Biochemist: The target is the sigma factor-binding protein Crl from Pseudaeromonas.

Its sequence is: MSAMHPNGRHTQDAFMQLGPYLRPEQSDSQRYFFDCLEVCLNLKHEPELREFWGWWLELTPCDSGFAMKSEFGLFSKEGIWEACTPPAKHKAALGASRQQFLGRLEALLTKWQMALVESRPAPASQPDEQPSAEPA

The starting nanobody, numbered sequentially like the target, is: DVQLVESGGGLVQPGGSLRLSCAASGDRFTLPLTGWYRQAPGKQRELVATIGSLGNTYYADSVKGRFTISRDNAKNTVYLQMNSLRPEDTAVYYCNALALLRSGRIGSYWGQGTLVTVSS

This is the structural model for those sequences.
């Protein structure tokens, strides 16, 4: 199964075409990381102190294709991501964007004769590589 | 490290227009949540406009109706169209991008700035 995956550069190039979400600097052949952050106004002057609603998604190669973890959440002014359900106003747009992305991803993987498999949520046993996908 | 590169600054008369561009210096960085900030001499840096991953935008009151932020995902570039420029818009303009890190923290990336001078 691993021999059927495209090489890492080809995979990354294809994933970059699915939207503006791939973070190449946080991706390699063993996992691909995506994020989507929505603009949220706050009173802080520095961008690092602002709050954002969004989602992230991580793909890991597996025997049938790619395993997926994903989460909606908030980057808070405490400077860390917290998994949570966004308010309805933001959830509709973020949910639609993730569904559209997933549709394009599934179409791509179908061309590669691969499946997209949701990973089972793990308890908080992961190291502090948060947000290591608890739900999905 | 990822470096953002601004371009399009220059000298322009009041009432004129400029278009600033922001792109990554490397070929493998997609622009995430991105904003324009400016700093005039002797002043604190201030937010001008920002655009999210979904294309939603925010503008400072001082530039609403005159400036437009946009993104072109195919070119991996964010633009600031500045119209009806005033001397008060004179500043160094900086691009900033924010991405969620796998650690749960925010990655923040700044350019070196491009100077905009508005004077007769």
């Amino acid at each position: 199964m691993s021999a059927m995956h495209p090489n890492g550069r080809h995979t990354q190039d294809a994933f970059m075409q699915l939207g503006p979400y791939l973070r190449p600097e946080q991706s390699d052949s063993q996992r691909y990381f995506f994020d989507c952050l929505e603009v949220c106004l706050n009173l802080k002057h520095e961008p690092e102190l602002r709050e954002f609603w969004g989602w992230w998604l991580e793909l890991t190669p597996c025997d049938s294709g790619f395993a997926m973890k994903s989460e909606f959440g908030l980057f808070s002014k405490e400077g860390i991501w917290e998994a949570c359900t966004p308010p309805a106003k933001h959830k509709a747009a973020l949910g639609a964007s993730r569904q559209q992305f997933l549709g394009r991803l599934e179409a791509l993987l179908t061309k590669w004769q691969m499946a997209l498999v949701e990973s089972r949520p793990a308890p908080a046993s992961q190291p502090d590589e948060q947000p290591s996908a608890e739900p999905a | 490290d990822v470096q953002l590169v601004e371009s399009g600054g220059g000298l322009v008369q009041p009432g004129g227009s400029l278009r600033l561009s922001c792109a990554a210096s490397g070929d493998r960085f997609t622009l995430p949540l991105t904003g324009w900030y400016r700093q005039a001499p002797g002043k604190q840096r201030e937010l001008v406009a920002t655009i999210g991953s979904l294309g939603n935008t925010y503008y400072a009151d001082s530039v609403k109706g005159r400036f437009t932020i946009s993104r072109d995902n195919a070119k991996n570039t964010v633009y600031l169209q500045m119209n009806s420029l005033r001397p008060e818009d004179t500043a160094v303009y900086y691009c900033n991008a924010l991405a969620l890190l796998r650690s749960g923290r925010i990655g923040s990336y700044w350019g070196q700035g491009t100077l905009v001078t508005v004077s007769s």

All structures and binding effects here are computed predictions, not experimental findings.

What does S108F do in the binder's CDR3?

Structural biologist: Ser108 hydrogen-bonds to target Glu48. The predicted effect is strongly negative. Phenylalanine finds no stable partner, and other binder contacts with target Pro47 and Glu48 disappear, suggesting that this spot suits a small polar group.

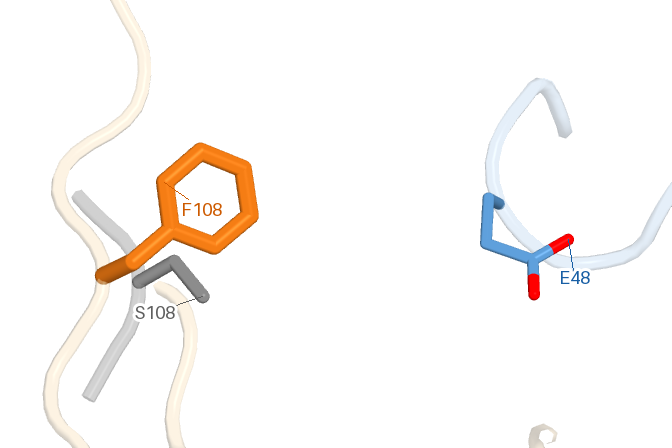
S108F near target Glu48, with the old side chain gray, the new one orange and target residues blue. Each close-up shows one of several predicted models, with close polar atoms joined by dashes; a bond that most other predictions lack is treated as absent in the text.

Biochemist: What about P32I in CDR1 with N56D in CDR2?

Structural biologist: Pro32 grazes target Arg23, while Asn56 rests against target Val39. The pair is predicted to be severely damaging. No reliable binding pose emerges, so contacts cannot explain why.

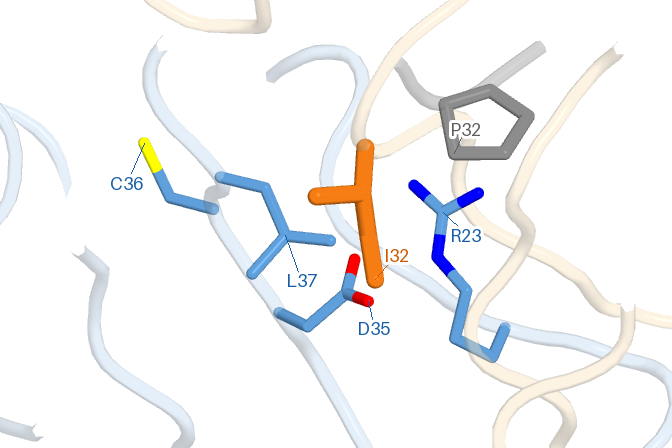
P32I overlaid on the earlier pose, near target Arg23 and Leu37.

Biochemist: And P32Q alone?

Structural biologist: Replacing that proline beside target Arg23 is predicted to diminish binding sharply, again leaving the pose uncertain. Its rigid ring may hold CDR1 in shape.

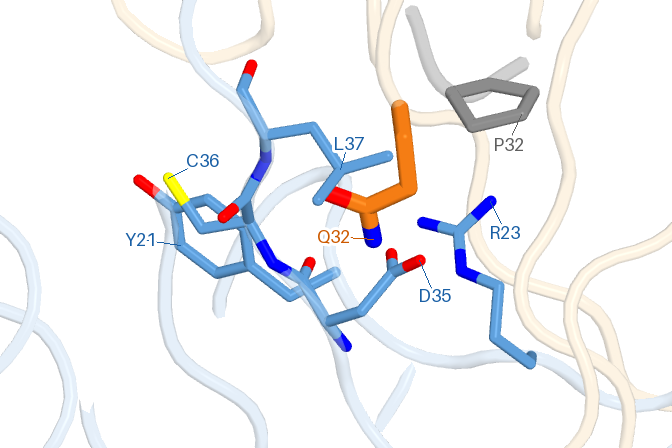
P32Q overlaid on the earlier pose, near target Tyr21 and Arg23.

Biochemist: How do T30Q and S53T fare?

Structural biologist: Thr30 in CDR1 touches target Met16 and hydrogen-bonds to Leu22 and Arg23. Ser53 in CDR2 contacts target Tyr21, Cys36 and Leu37. The variant is predicted to boost binding and becomes the working design. Gln30 adds hydrogen bonds to the target backbone at Met16 and Gly19, Thr53's backbone bonds to target Glu38, and both meet target Pro20. Glutamine's reach and threonine's extra methyl may each improve the fit, but their contributions cannot be separated.

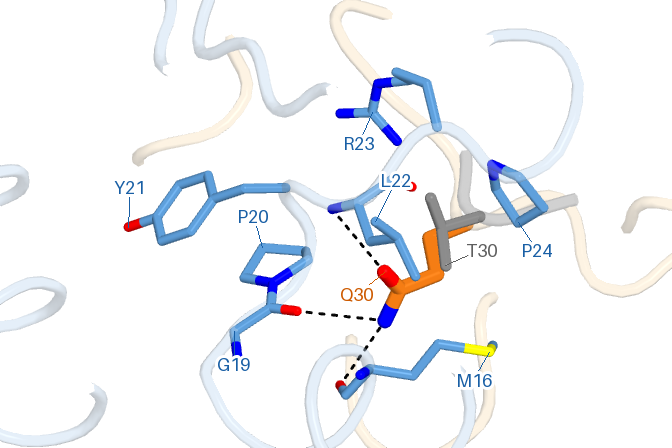
T30Q with target Met16, Gly19, Pro20 and Leu22.

Biochemist: What happens with Q30Y?

Structural biologist: Gln30 bonds to the target backbone at Met16, Gly19 and Leu22. Tyrosine is predicted to be highly damaging. It bonds to the backbone of target Leu37 instead, the pose shifts, and binder Arg28 loses its salt bridge to target Asp13. The ring probably cannot reproduce the amide's bonding pattern.

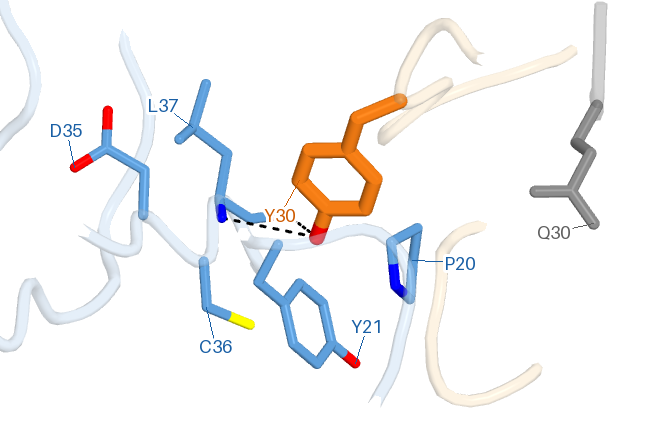
Q30Y with target Pro20 and Leu37.

Biochemist: And Y58M in CDR2?

Structural biologist: Tyr58 lies against target Leu43. The predicted effect is positive, so the mutation joins the working design. Methionine reaches both Val39 and Leu43 on the target, perhaps because a flexible chain follows this hydrophobic patch more closely.

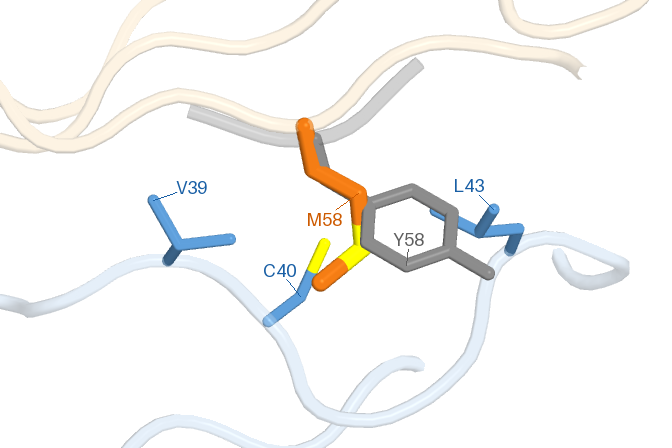
Y58M with target Val39, Cys40 and Leu43.

Biochemist: What does R102L do in CDR3?

Structural biologist: Arg102 touches target Gln26, Phe33 and the like-charged Arg31. Leucine is predicted to be tolerated without gain, and is not kept. It retains those contacts and the backbone hydrogen bond to target Gln26, so the charge seems dispensable.

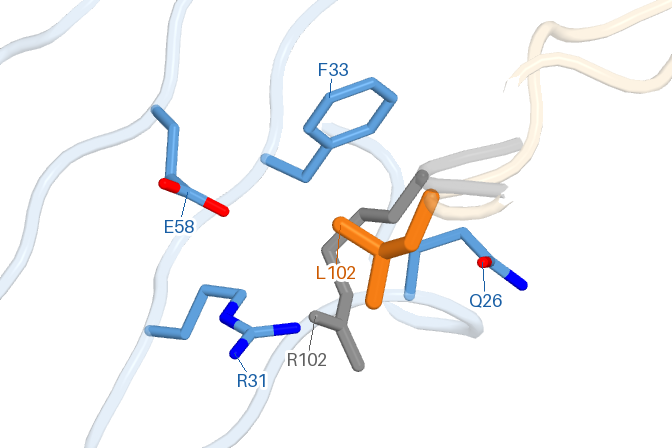
R102L with target Gln26, Arg31 and Phe33.

Biochemist: How about Q30Y together with R102D?

Structural biologist: Gln30 holds the target backbone around Gly19, and Arg102 sits against target Gln26, Arg31 and Phe33. This variant is predicted to diminish binding greatly. In a shifted pose, Tyr30 bonds to target Leu37 and Asp102 meets target Pro24. Q30Y alone is already very damaging in the predictions, so the aspartate's role is unclear.

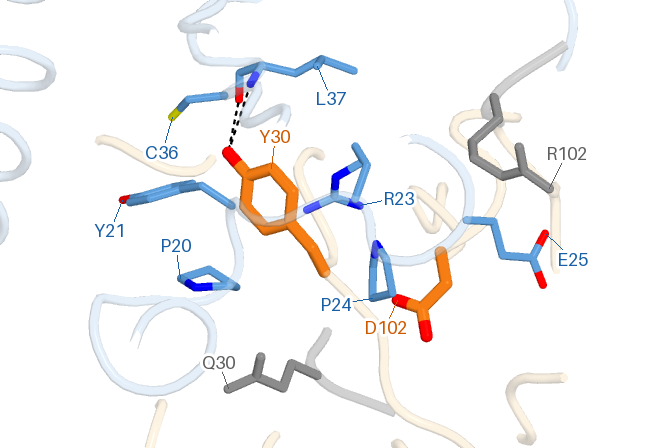
Q30Y and R102D with target Pro20, Pro24 and Leu37.

Biochemist: And R28N with S108Y?

Structural biologist: Arg28 in CDR1 forms the salt bridge to target Asp13, and Ser108 bonds to target Glu48. Together the mutations have a strongly negative predicted effect. The binder docks differently, with Asn28 against target Met16 and Pro20, and Tyr108 against target Pro47 and Glu48. The lost charge pair, the bulky ring or both could be responsible.

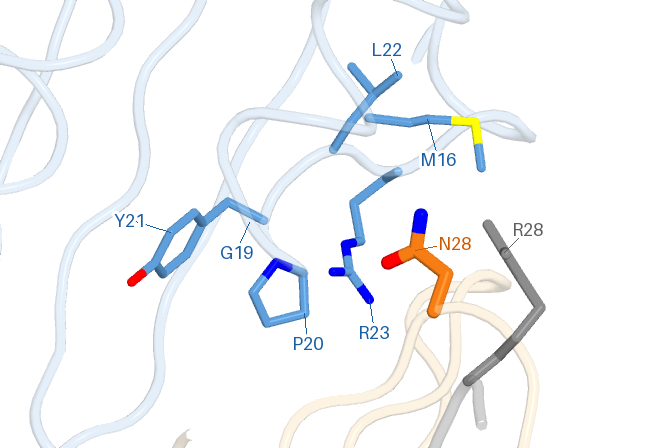
R28N with target Met16 and Pro20.

Biochemist: What about S103F in CDR3?

Structural biologist: Ser103 only brushes target Ile80. The predicted effect is neutral, and serine stays. Phe103 makes a backbone hydrogen bond with Ser132 in the target's tail, but its ring appears to add little.

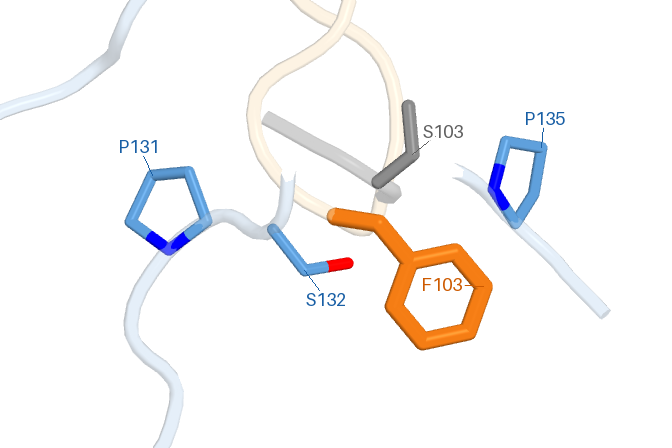
S103F with target Pro131, Ser132 and Pro135.

Biochemist: How does M58I with L100F turn out?

Structural biologist: Met58 touches target Val39 and Leu43, while Leu100 in CDR3 nestles among target Phe33, Asp35, Trp56 and Trp81. The pair is predicted to diminish binding and is dropped. Ile58 trades target Val39 for Cys40. Phe100 adds target Phe75, but its binder neighbors lose packing against target Gln26 and Arg31. The ring may nudge the loop, or the branched isoleucine may fit less well.

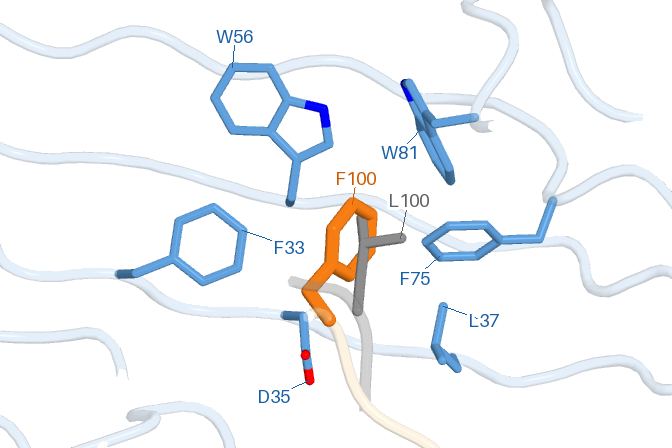
L100F with target Phe33, Trp56, Phe75 and Trp81.

Biochemist: And G52D with I106V?

Structural biologist: Gly52 in CDR2 skims target Leu37 and Val39, and Ile106 in CDR3 contacts target Glu48 and Phe75. These mutations are predicted to be very damaging. The pose changes, Val106 keeps only target Phe75, and Asp52 hardly engages target Glu38 and Val39. An acid may be crowded or repelled there, though the shorter valine could also matter.

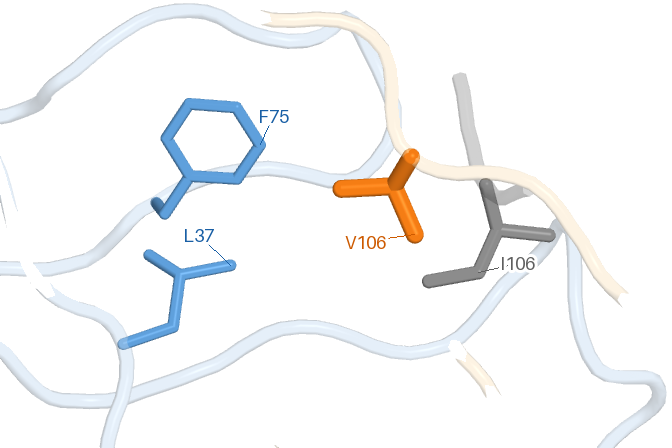
I106V with target Leu37 and Phe75.

Biochemist: What do L33I and Y109L do?

Structural biologist: Leu33 in CDR1 lies on target Leu37, Val39 and Phe52, while Tyr109 in CDR3 hydrogen-bonds to target Glu25. The variant is predicted to be tolerated, with no benefit, and is not adopted. Ile33 retains target Leu37 and Phe52, and Leu109 has no lasting contact. The tyrosine's bond seems expendable, or gains in CDR2 offset its loss.

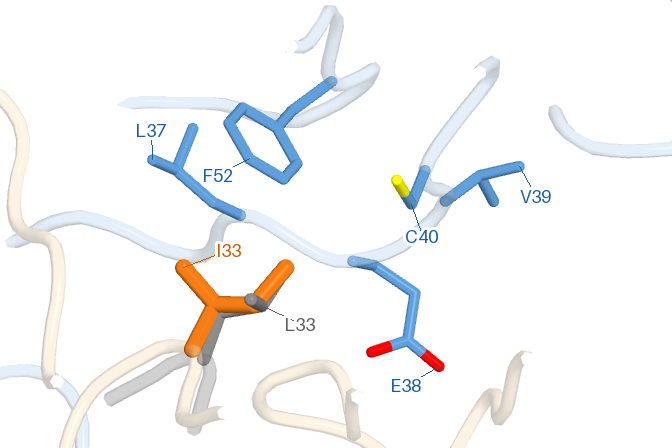
L33I with target Leu37, Val39 and Phe52.

Biochemist: And T50K with G104H?

Structural biologist: Thr50 in CDR2 touches target Val39, and Gly104 in CDR3 pairs backbone to backbone with target Trp81. Predicted binding is essentially unchanged, so neither mutation is kept. Lys50 makes only glancing contact, while His104 preserves the backbone bond and leans on target Trp56 and Trp81. Gains and losses may cancel.

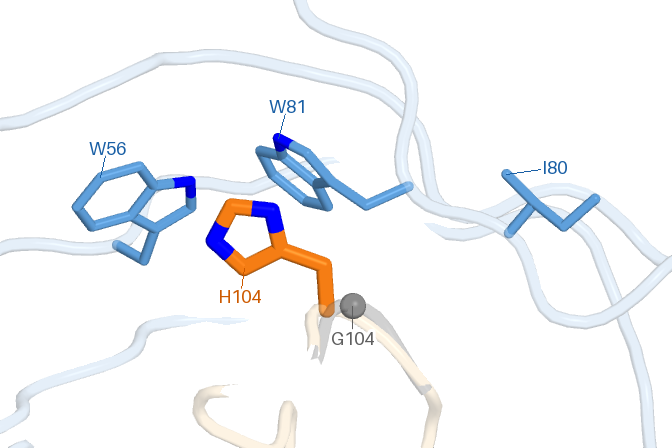
G104H with target Trp56, Ile80 and Trp81.

Biochemist: What about R102V?

Structural biologist: Arg102 still meets target Gln26, Arg31 and Phe33. Valine has a neutral predicted effect, and arginine stays. Val102 touches target Arg31 and Phe33 and keeps the backbone bond to Gln26, which probably matters more than side-chain length.

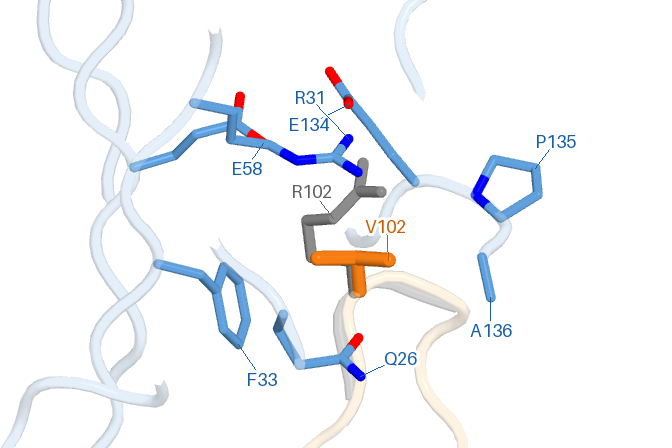
R102V with target Gln26, Arg31 and Phe33.

Biochemist: How do L98T and S108N fare in CDR3?

Structural biologist: Leu98 rests on target Pro47 and Phe52, and Ser108 bonds to target Glu48. The pair is predicted to be advantageous and enters the working design. Thr98 keeps target Phe52, while Asn108 bonds to target Glu48 and picks up Pro47. Binder framework residues Tyr37 and Gln44 gain contacts with target His45. A smaller residue at 98 may let this face settle closer, though neither mutation is tested alone.

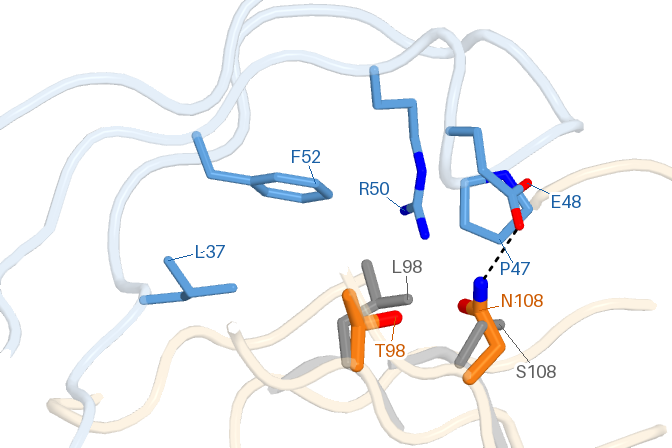
L98T and S108N with target Pro47, Glu48 and Phe52.

Biochemist: Which design comes out best overall?

Structural biologist: The one carrying T30Q, S53T, Y58M, L98T and S108N. It is predicted to bind far better than the start, with a confidently modelled interface.

Its sequence is: DVQLVESGGGLVQPGGSLRLSCAASGDRFQLPLTGWYRQAPGKQRELVATIGTLGNTMYADSVKGRFTISRDNAKNTVYLQMNSLRPEDTAVYYCNATALLRSGRIGNYWGQGTLVTVSS

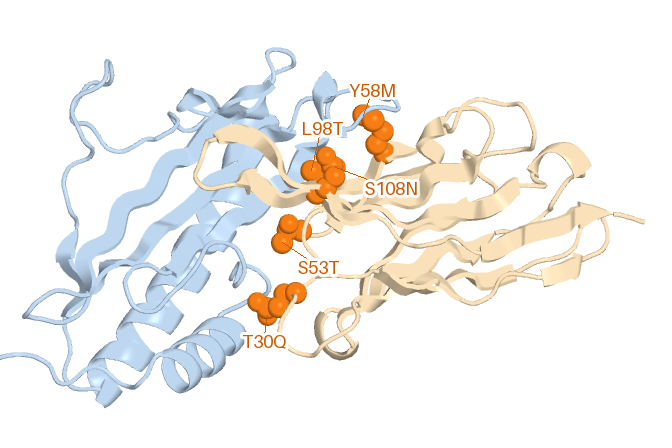
The final complex, with the target pale blue, the binder pale orange and the changed side chains as orange spheres.

Biochemist: What does this target want from a binder?

Structural biologist: In CDR1, the predictions favor Arg28 opposite target Asp13, Gln30 bonding to the target backbone, proline at 32, and an aliphatic residue at 33 against target Leu37 and Phe52. In CDR2, they favor Thr53 bonded to target Leu37 and flexible, hydrophobic Met58 beside target Leu43. In CDR3, they favor Leu100 in the target's aromatic patch, with compact, polar Thr98 and Asn108 facing target Phe52, Pro47 and Glu48. Binder positions 102 and 104 hydrogen-bond through their backbones and accept some variety.

The predictions argue against replacing Pro32, or placing tyrosine at 30 or an aromatic ring at 108. Aspartate at 52 and phenylalanine at 100 also look risky, although each appears only alongside another mutation.